Q: The target is acyl carrier protein from Bacteroidota.

Target sequence: MENFKKTFDKLLIDTLGISQEDIKFDVHFTNDLGADSLDLVELTIEFEKVFKITIPDKDVEQLQTIGDVESYLKKQVELCLKY

Starting minibinder: SIPAAARAGRAFNTPREQAQLRELVPEYMEQFIENTIAMRRRERGLSRRQIEALRPELRRRLERAVERLGYQRALGFLYEDELEFEEAERRRAQ

In silico complex, binder last:
Amino acid sequence: MENFKKTFDKLLIDTLGISQEDIKFDVHFTNDLGADSLDLVELTIEFEKVFKITIPDKDVEQLQTIGDVESYLKKQVELCLKY
Amino acid sequence: SIPAAARAGRAFNTPREQAQLRELVPEYMEQFIENTIAMRRRERGLSRRQIEALRPELRRRLERAVERLGYQRALGFLYEDELEFEEAERRRAQ
């Protein structure tokens, strides 16, 4: 991926309809951004498609903030490149 | 149960299992749409016109998500949402 952060931020903006300013590590999807369950599923689908990974449902439950997802995706992408 | 097994990630590889998914997923999709509308009505007091506009939008979004996830993963997510709605209804009735 040419630039992980640019791609990650673009997906959040496009899928959730937020601005660049709203993207902060500690921001909660539901509590701070008002995302509902369908918003989160749609976001998950887009991340899986763009980063070519599968996010198990049990892992999705643990991803509550933008920072949680960013860290998770960085780890998954790095594992994929090594193996 | 079949929905609980789907939520837990069990494989549904046989033709019988696939047929079960095809029967259940549409039913759970309709329930998801109605539950979402019910929750928004309680929060905002939607008019009939607003509900009629919201329903096809929710259906289109949900159908796209189901297509991308496949029926097993979709049933898992739909089942979890149904459980959360049922729990919210129990609390409200108290």

A: Every structure and outcome here is computed, not measured.

Q: The binder's Phe77, in helix 4, rests against the target's Val41. Claim: the Phe77→Leu mutant is a better predicted binder than the starting design. Agree or disagree?

A: Disagree; it is predicted to bind far worse, and no reliable complex emerges. Leucine is still hydrophobic, but it may cover Val41 less well than the broad aromatic ring.

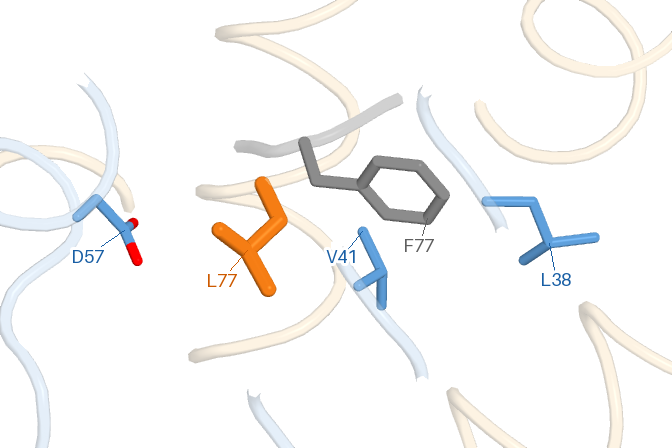
Phe77→Leu near target Leu38, Val41 and Asp57, with the old side chain gray, the new one orange and target residues blue. Each close-up shows one of several predicted models, with close polar atoms joined by dashes; only those that persist from model to model count as bonds in the text.

Q: The binder's Ala65, in helix 3, grazes target Leu38, Val41 and Ile45. Is Ala65→Leu bad news for binding?

A: Yes, predicted binding suffers. Leu65 settles against target Val41, and binder Leu62 gains contact with target Leu38, so the contacts don't explain the loss. Leucine may be too bulky here.

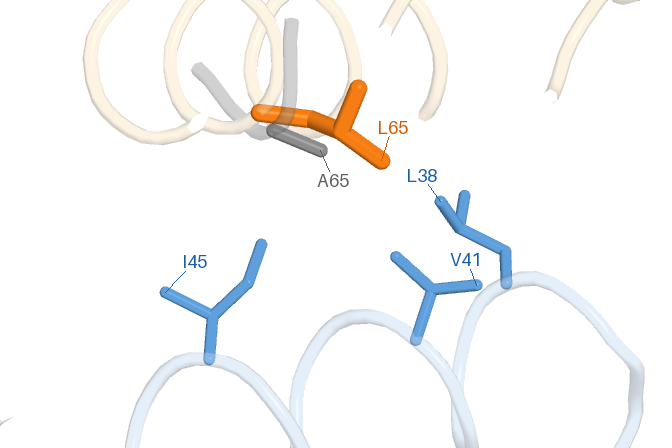
Ala65→Leu beside target Leu38, Val41 and Ile45.

Q: Also in helix 3, Leu62 just brushes target Leu38. Would a Leu62→Tyr mutant lose grip?

A: Yes, its predicted grip loosens greatly, leaving no dependable binding position. A large ring may not fit where leucine sits.

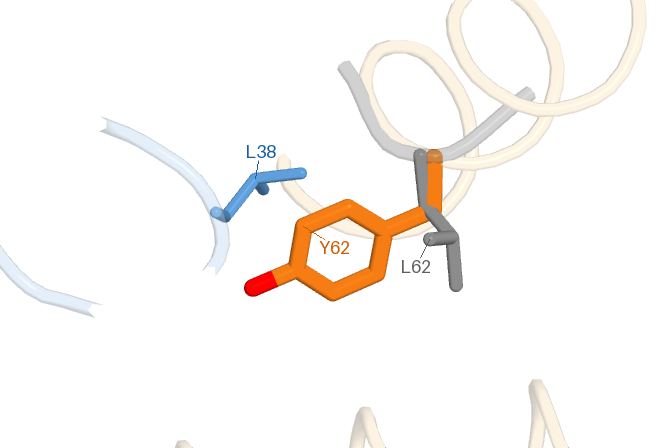
Leu62→Tyr near target Leu38, overlaid on the incumbent's pose.

Q: Arg61 in helix 3 lies against target Leu38 and forms salt bridges with Asp39 and Glu42. The binder's Asp81, in helix 4, hydrogen-bonds to target Ser37. Is binding better after Arg61→Asp/Asp81→Ser, or not?

A: Not; it is predicted to be far worse, with no convincing placement. Aspartate at 61 would face negative charges and probably repel them, though the two mutations' effects can't be separated.

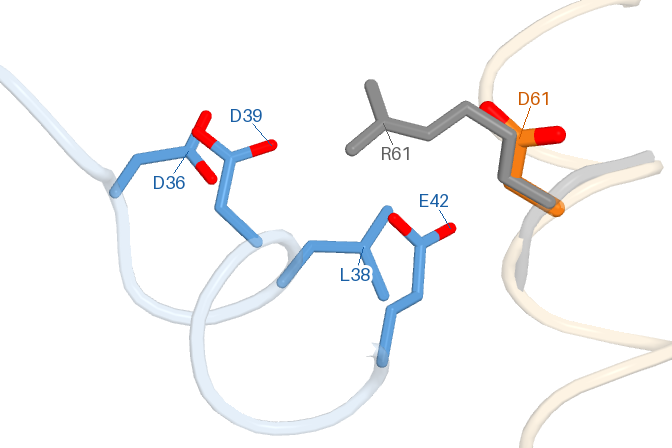
Arg61→Asp near target Asp36, Leu38, Asp39 and Glu42, overlaid on the incumbent's pose.

Q: Back to Leu62 and its light touch on target Leu38. After Leu62→Phe, does the binder hold on more or less avidly?

A: Far less avidly, the prediction suggests, and the complex is uncertain. Phenylalanine lacks tyrosine's hydroxyl yet also loses heavily, so ring shape is a likely problem.

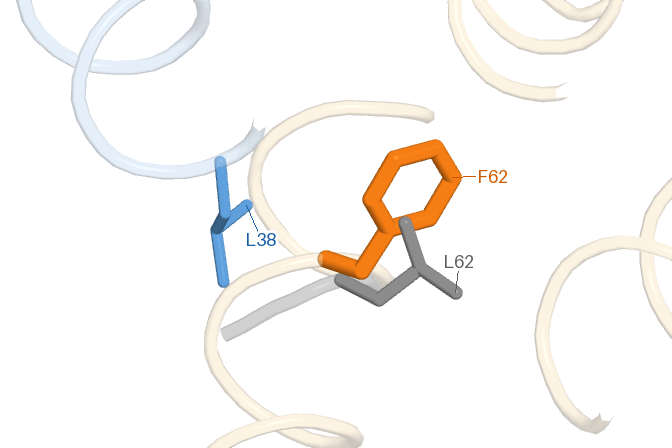
Leu62→Phe beside target Leu38.

Q: Arg73 in helix 4 makes a salt bridge with target Glu48. Claim: Arg73→Glu beats the incumbent, still the starting design. Agree or disagree?

A: Disagree; modelled binding is far worse, with no settled arrangement. Reversing the charge presumably turns attraction to Glu48 into repulsion.

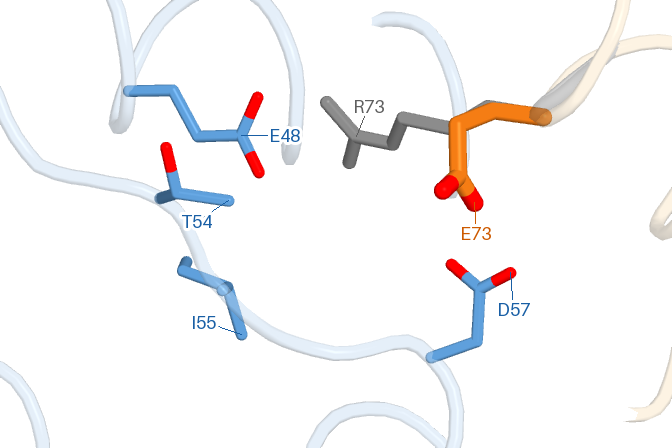
Arg73→Glu near target Glu48, Thr54, Ile55 and Asp57, overlaid on the incumbent's pose.

Q: Leu58 in helix 3 only skims target Leu38. Is Leu58→Phe bad news?

A: Yes, computed binding suffers. Phe58 makes the same marginal contact, so the contacts offer no explanation.

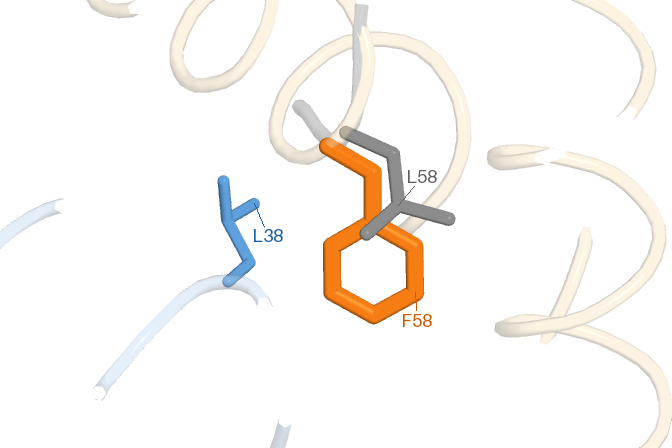
Leu58→Phe beside target Leu38.

Q: Arg7 in helix 1 scarcely reaches target Asp57 and Glu61, while binder Arg61 engages target Leu38, Asp39 and Glu42. Would Arg7→Lys/Arg61→Lys lose grip?

A: Yes, the modelled grip loosens sharply, and the binder has no reliable position. Both charges survive, so arginine's reach or its flat, hydrogen-bonding tip may matter at one or both sites.

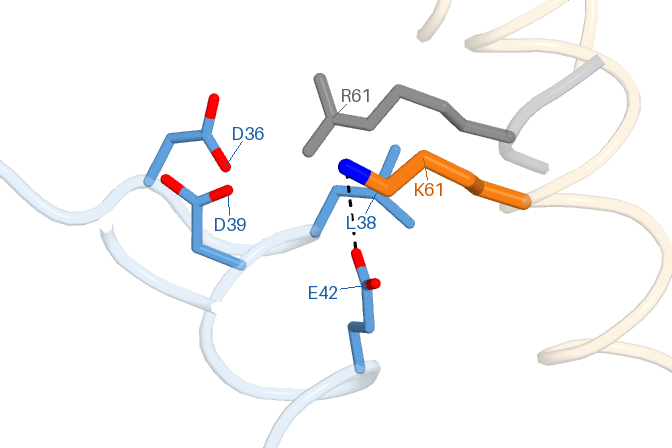
Arg61→Lys near target Asp36, Leu38, Asp39 and Glu42.

Q: Besides Arg61 with its salt bridges, helix 3 carries Arg64, which grazes target Glu46. Is binding better after Arg61→Gln/Arg64→Gln?

A: No, it is predicted to be much worse, without a credible complex. Neutral glutamine cannot form salt bridges, a plausible cause, although neither mutation is isolated.

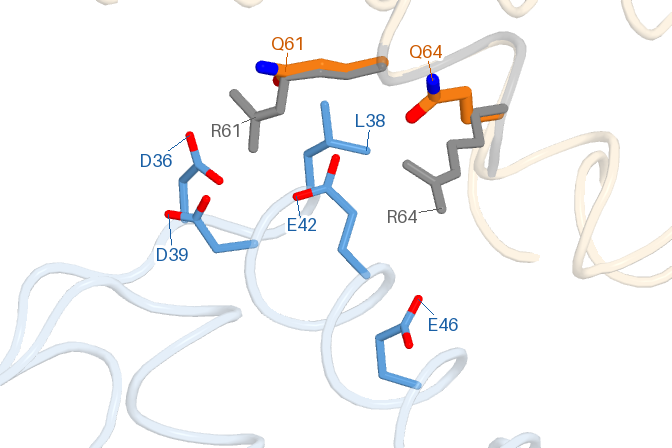
Arg61→Gln/Arg64→Gln near target Asp36, Leu38, Asp39, Glu42 and Glu46, overlaid on the incumbent's pose.

Q: Binder Leu58 skims target Leu38, and binder Phe77 covers target Val41. After Leu58→Gln/Phe77→Tyr, is binding more or less avid?

A: Much less avid in the prediction, with no trustworthy placement. Both mutations add polar groups near hydrophobic target residues, and either could be responsible.

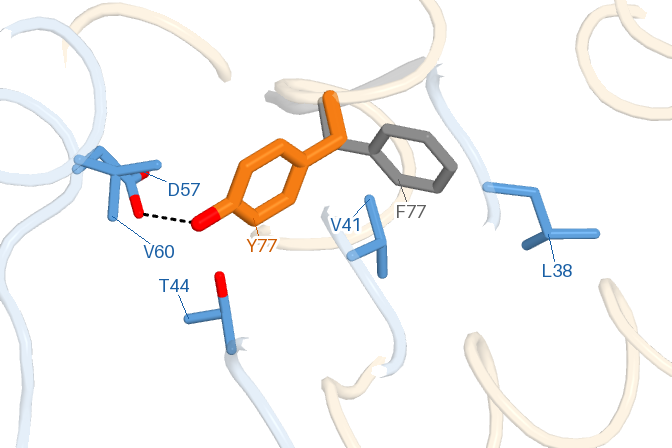
Phe77→Tyr near target Leu38, Val41, Thr44, Asp57 and Val60.

Q: Glu80 in helix 4 has no lasting contact with the target. Claim: Glu80→Arg beats the incumbent. Agree or disagree?

A: Agree; it is predicted to bind better and becomes the incumbent. Arg80 lies against target Asp57 and Glu61 and forms a salt bridge with Asp57. A long, positive side chain probably suits this acidic patch better than another acid does.

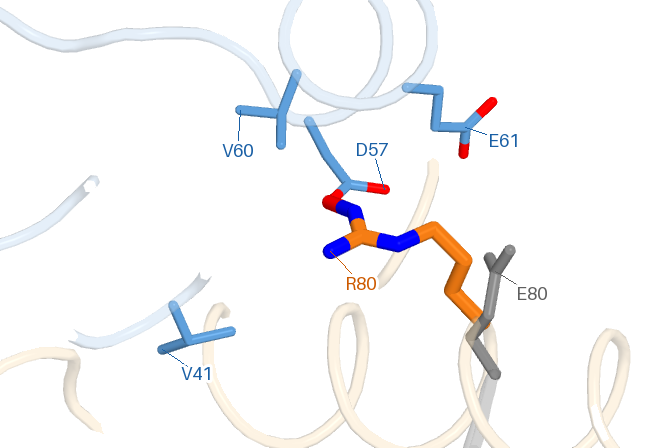
Glu80→Arg near target Val41, Asp57, Val60 and Glu61.

Q: With Arg80 in place, Phe32 in helix 2 presses on target Ser37 and Leu38, while Glu84 in helix 4 has no regular target partner. Is Phe32→Ile/Glu84→Thr bad news?

A: Yes, predicted binding suffers badly, and no clear complex forms. Losing the ring's packing is the likelier cause, but Thr84 may contribute.

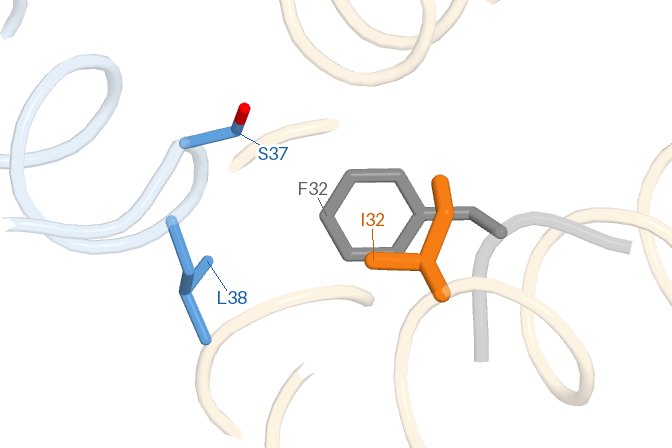
Phe32→Ile beside target Ser37 and Leu38.

Q: Binder Leu62 still only brushes target Leu38. Would Leu62→Gln lose grip?

A: Yes, its expected grip is far looser and its position uncertain. A polar side chain loses as the rings do, suggesting that leucine's shape and hydrophobicity both matter, perhaps for the binder's own packing.

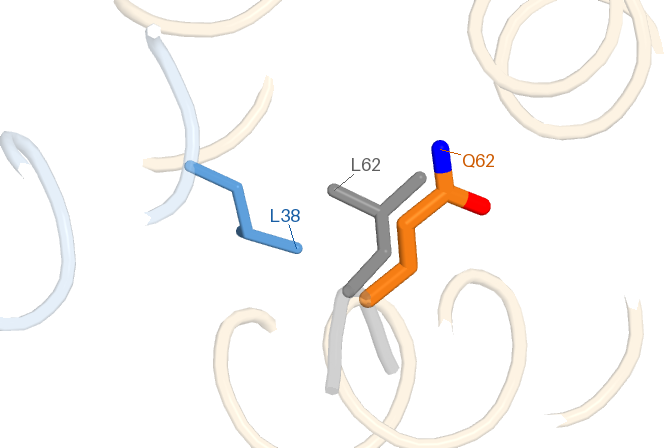
Leu62→Gln near target Leu38, overlaid on the incumbent's pose.

Q: Binder Phe32 covers target Ser37 and Leu38, and binder Phe77 now covers target Ser37 and Val41. Is binding better after Phe32→Leu/Phe77→His, or not?

A: Not; it is computed to be far worse, with no dependable arrangement. Smaller leucine and more polar histidine may each weaken the hydrophobic cover, in unknown shares.

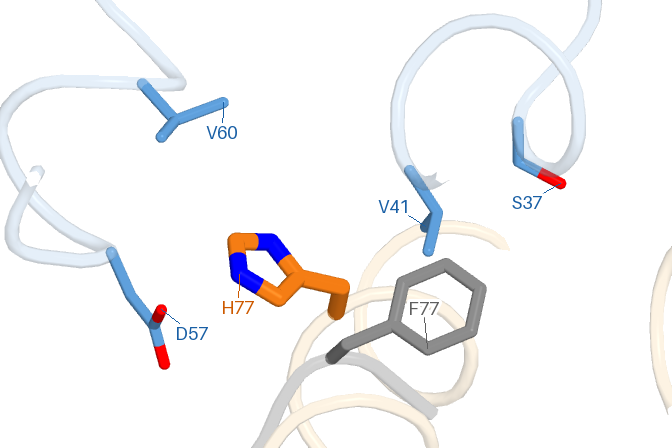
Phe77→His near target Ser37, Val41, Asp57 and Val60.

Q: The incumbent's Arg7 forms a salt bridge with target Glu61, and its Leu62 brushes target Leu38. After Arg7→His/Leu62→Tyr, is binding more or less avid?

A: Far less avid, as modelled, with no convincing complex. Leu62→Tyr alone is very costly in the starting design, so this says little about His7.

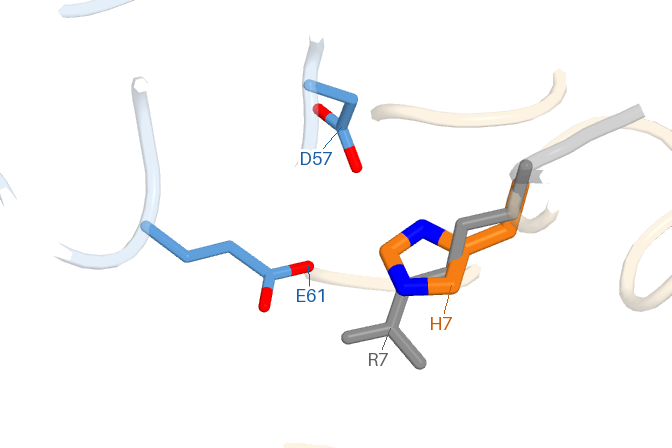
Arg7→His near target Asp57 and Glu61, overlaid on the incumbent's pose.

Q: Binder Leu58 is just within reach of target Leu38. Claim: Leu58→Ile beats the incumbent. Agree or disagree?

A: Disagree; predicted binding is far worse, and the placement unreliable. So faint a contact doesn't explain that. With phenylalanine also losing here, leucine's particular shape may help support helix 3.

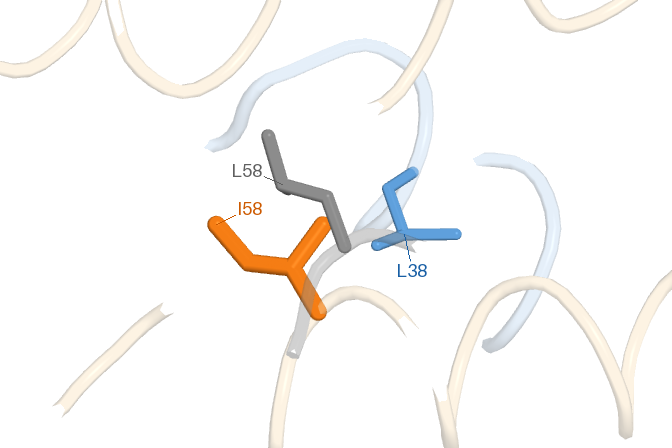
Leu58→Ile beside target Leu38.

Q: Binder Ala65 grazes target Leu38, Val41 and Ile45, and binder Glu84 has no stable target contact. Is Ala65→Val/Glu84→Arg bad news?

A: No, good news: predicted binding rises, and this mutant, which keeps Arg80, becomes the incumbent. Val65 nestles against target Val41 and Ile45, and Arg84 hydrogen-bonds to target Ser37. Compact valine may fill a space too tight for leucine, but neither mutation can take the credit alone.

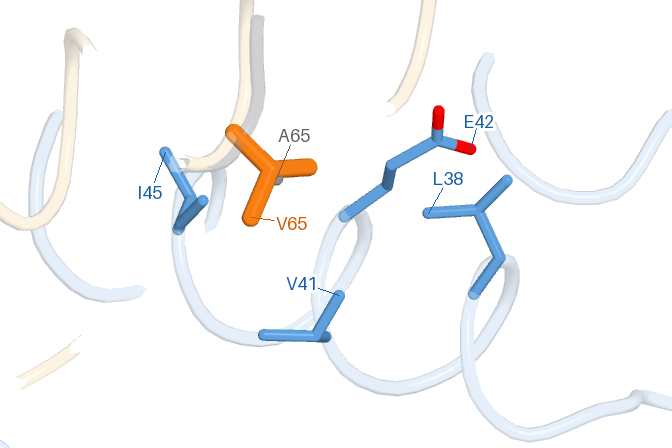
Ala65→Val near target Leu38, Val41, Glu42 and Ile45.

Q: Gly76 in helix 4 has no consistent contact with the target. Would Gly76→Ala lose grip?

A: No, its predicted grip stays about the same, so the incumbent stands. Ala76 just reaches target Asp57, while binder Arg68 loses its salt bridge to target Glu46. Those changes may be minor or may offset each other.

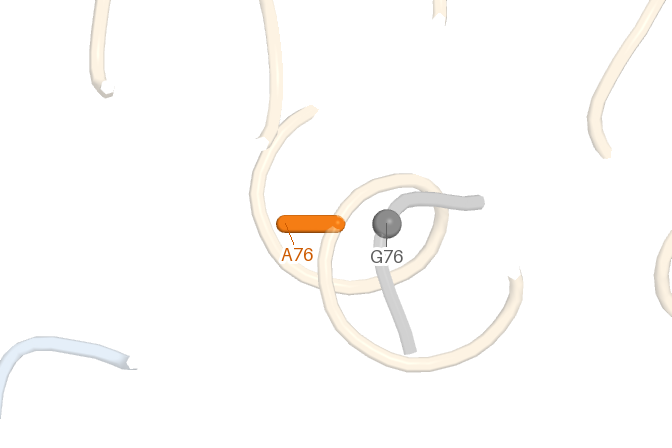
Gly76→Ala, with no target residue close enough to be drawn.

Q: Binder Arg80 rests on target Asp57 and pairs with its charge, and binder Arg84 hydrogen-bonds to target Ser37. After Arg80→Glu/Arg84→Glu, is binding more or less avid?

A: Less avid, the prediction suggests. Glu80 sits near the like charge of target Glu61, and Glu84 loses the hold on Ser37. Since Val65 remains, the arginines appear to help as a pair, though their separate shares are unresolved.

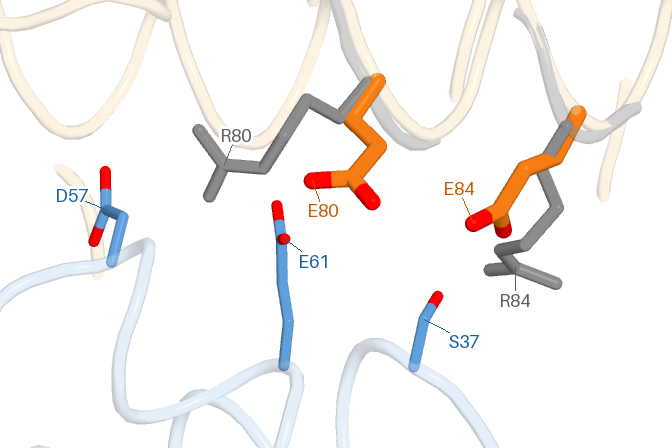
Arg80→Glu/Arg84→Glu near target Ser37, Asp57 and Glu61.

Q: Which design comes out best overall?

A: The one carrying Ala65→Val/Glu80→Arg/Glu84→Arg. It is predicted to bind far better than the start, with a confidently modelled interface.

Its sequence: SIPAAARAGRAFNTPREQAQLRELVPEYMEQFIENTIAMRRRERGLSRRQIEALRPELRRRLERVVERLGYQRALGFLYRDELRFEEAERRRAQ

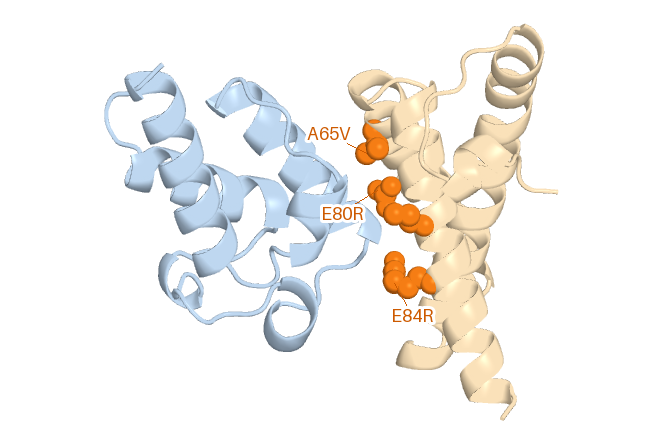
The whole final complex, target pale blue and binder pale orange, with side chains that differ from the start as orange spheres.

Q: What does this target want from a binder?

A: The predictions favor hydrophobic cover over the target's Leu38, Val41 and Ile45. The binder supplies it with aromatic Phe32 and Phe77, compact Val65, Leu69 and the stems of Arg61 and Arg68.

Around that patch, they favor binder arginines facing target acids: Arg40 with Asp36, Arg61 with Asp39 and Glu42, Arg68 with Glu46 despite the target's nearby Lys49, Arg73 with Glu48, and Arg80 with Asp57. Binder Asp81 and Arg84 add hydrogen bonds to target Ser37. Single mutations support Phe77, Arg73 and Arg80; the rest depend on combined mutations or modelled contacts alone.

The predictions disfavor acids facing the target's acids, smaller or more polar replacements for the phenylalanines, and leucine at 65. Every mutant lacking Arg61 also fares poorly, even with lysine there, though each carries a second mutation. They also favor leaving binder Leu58 and Leu62 alone: both hardly meet the target, yet every mutant replacing either is predicted to bind worse.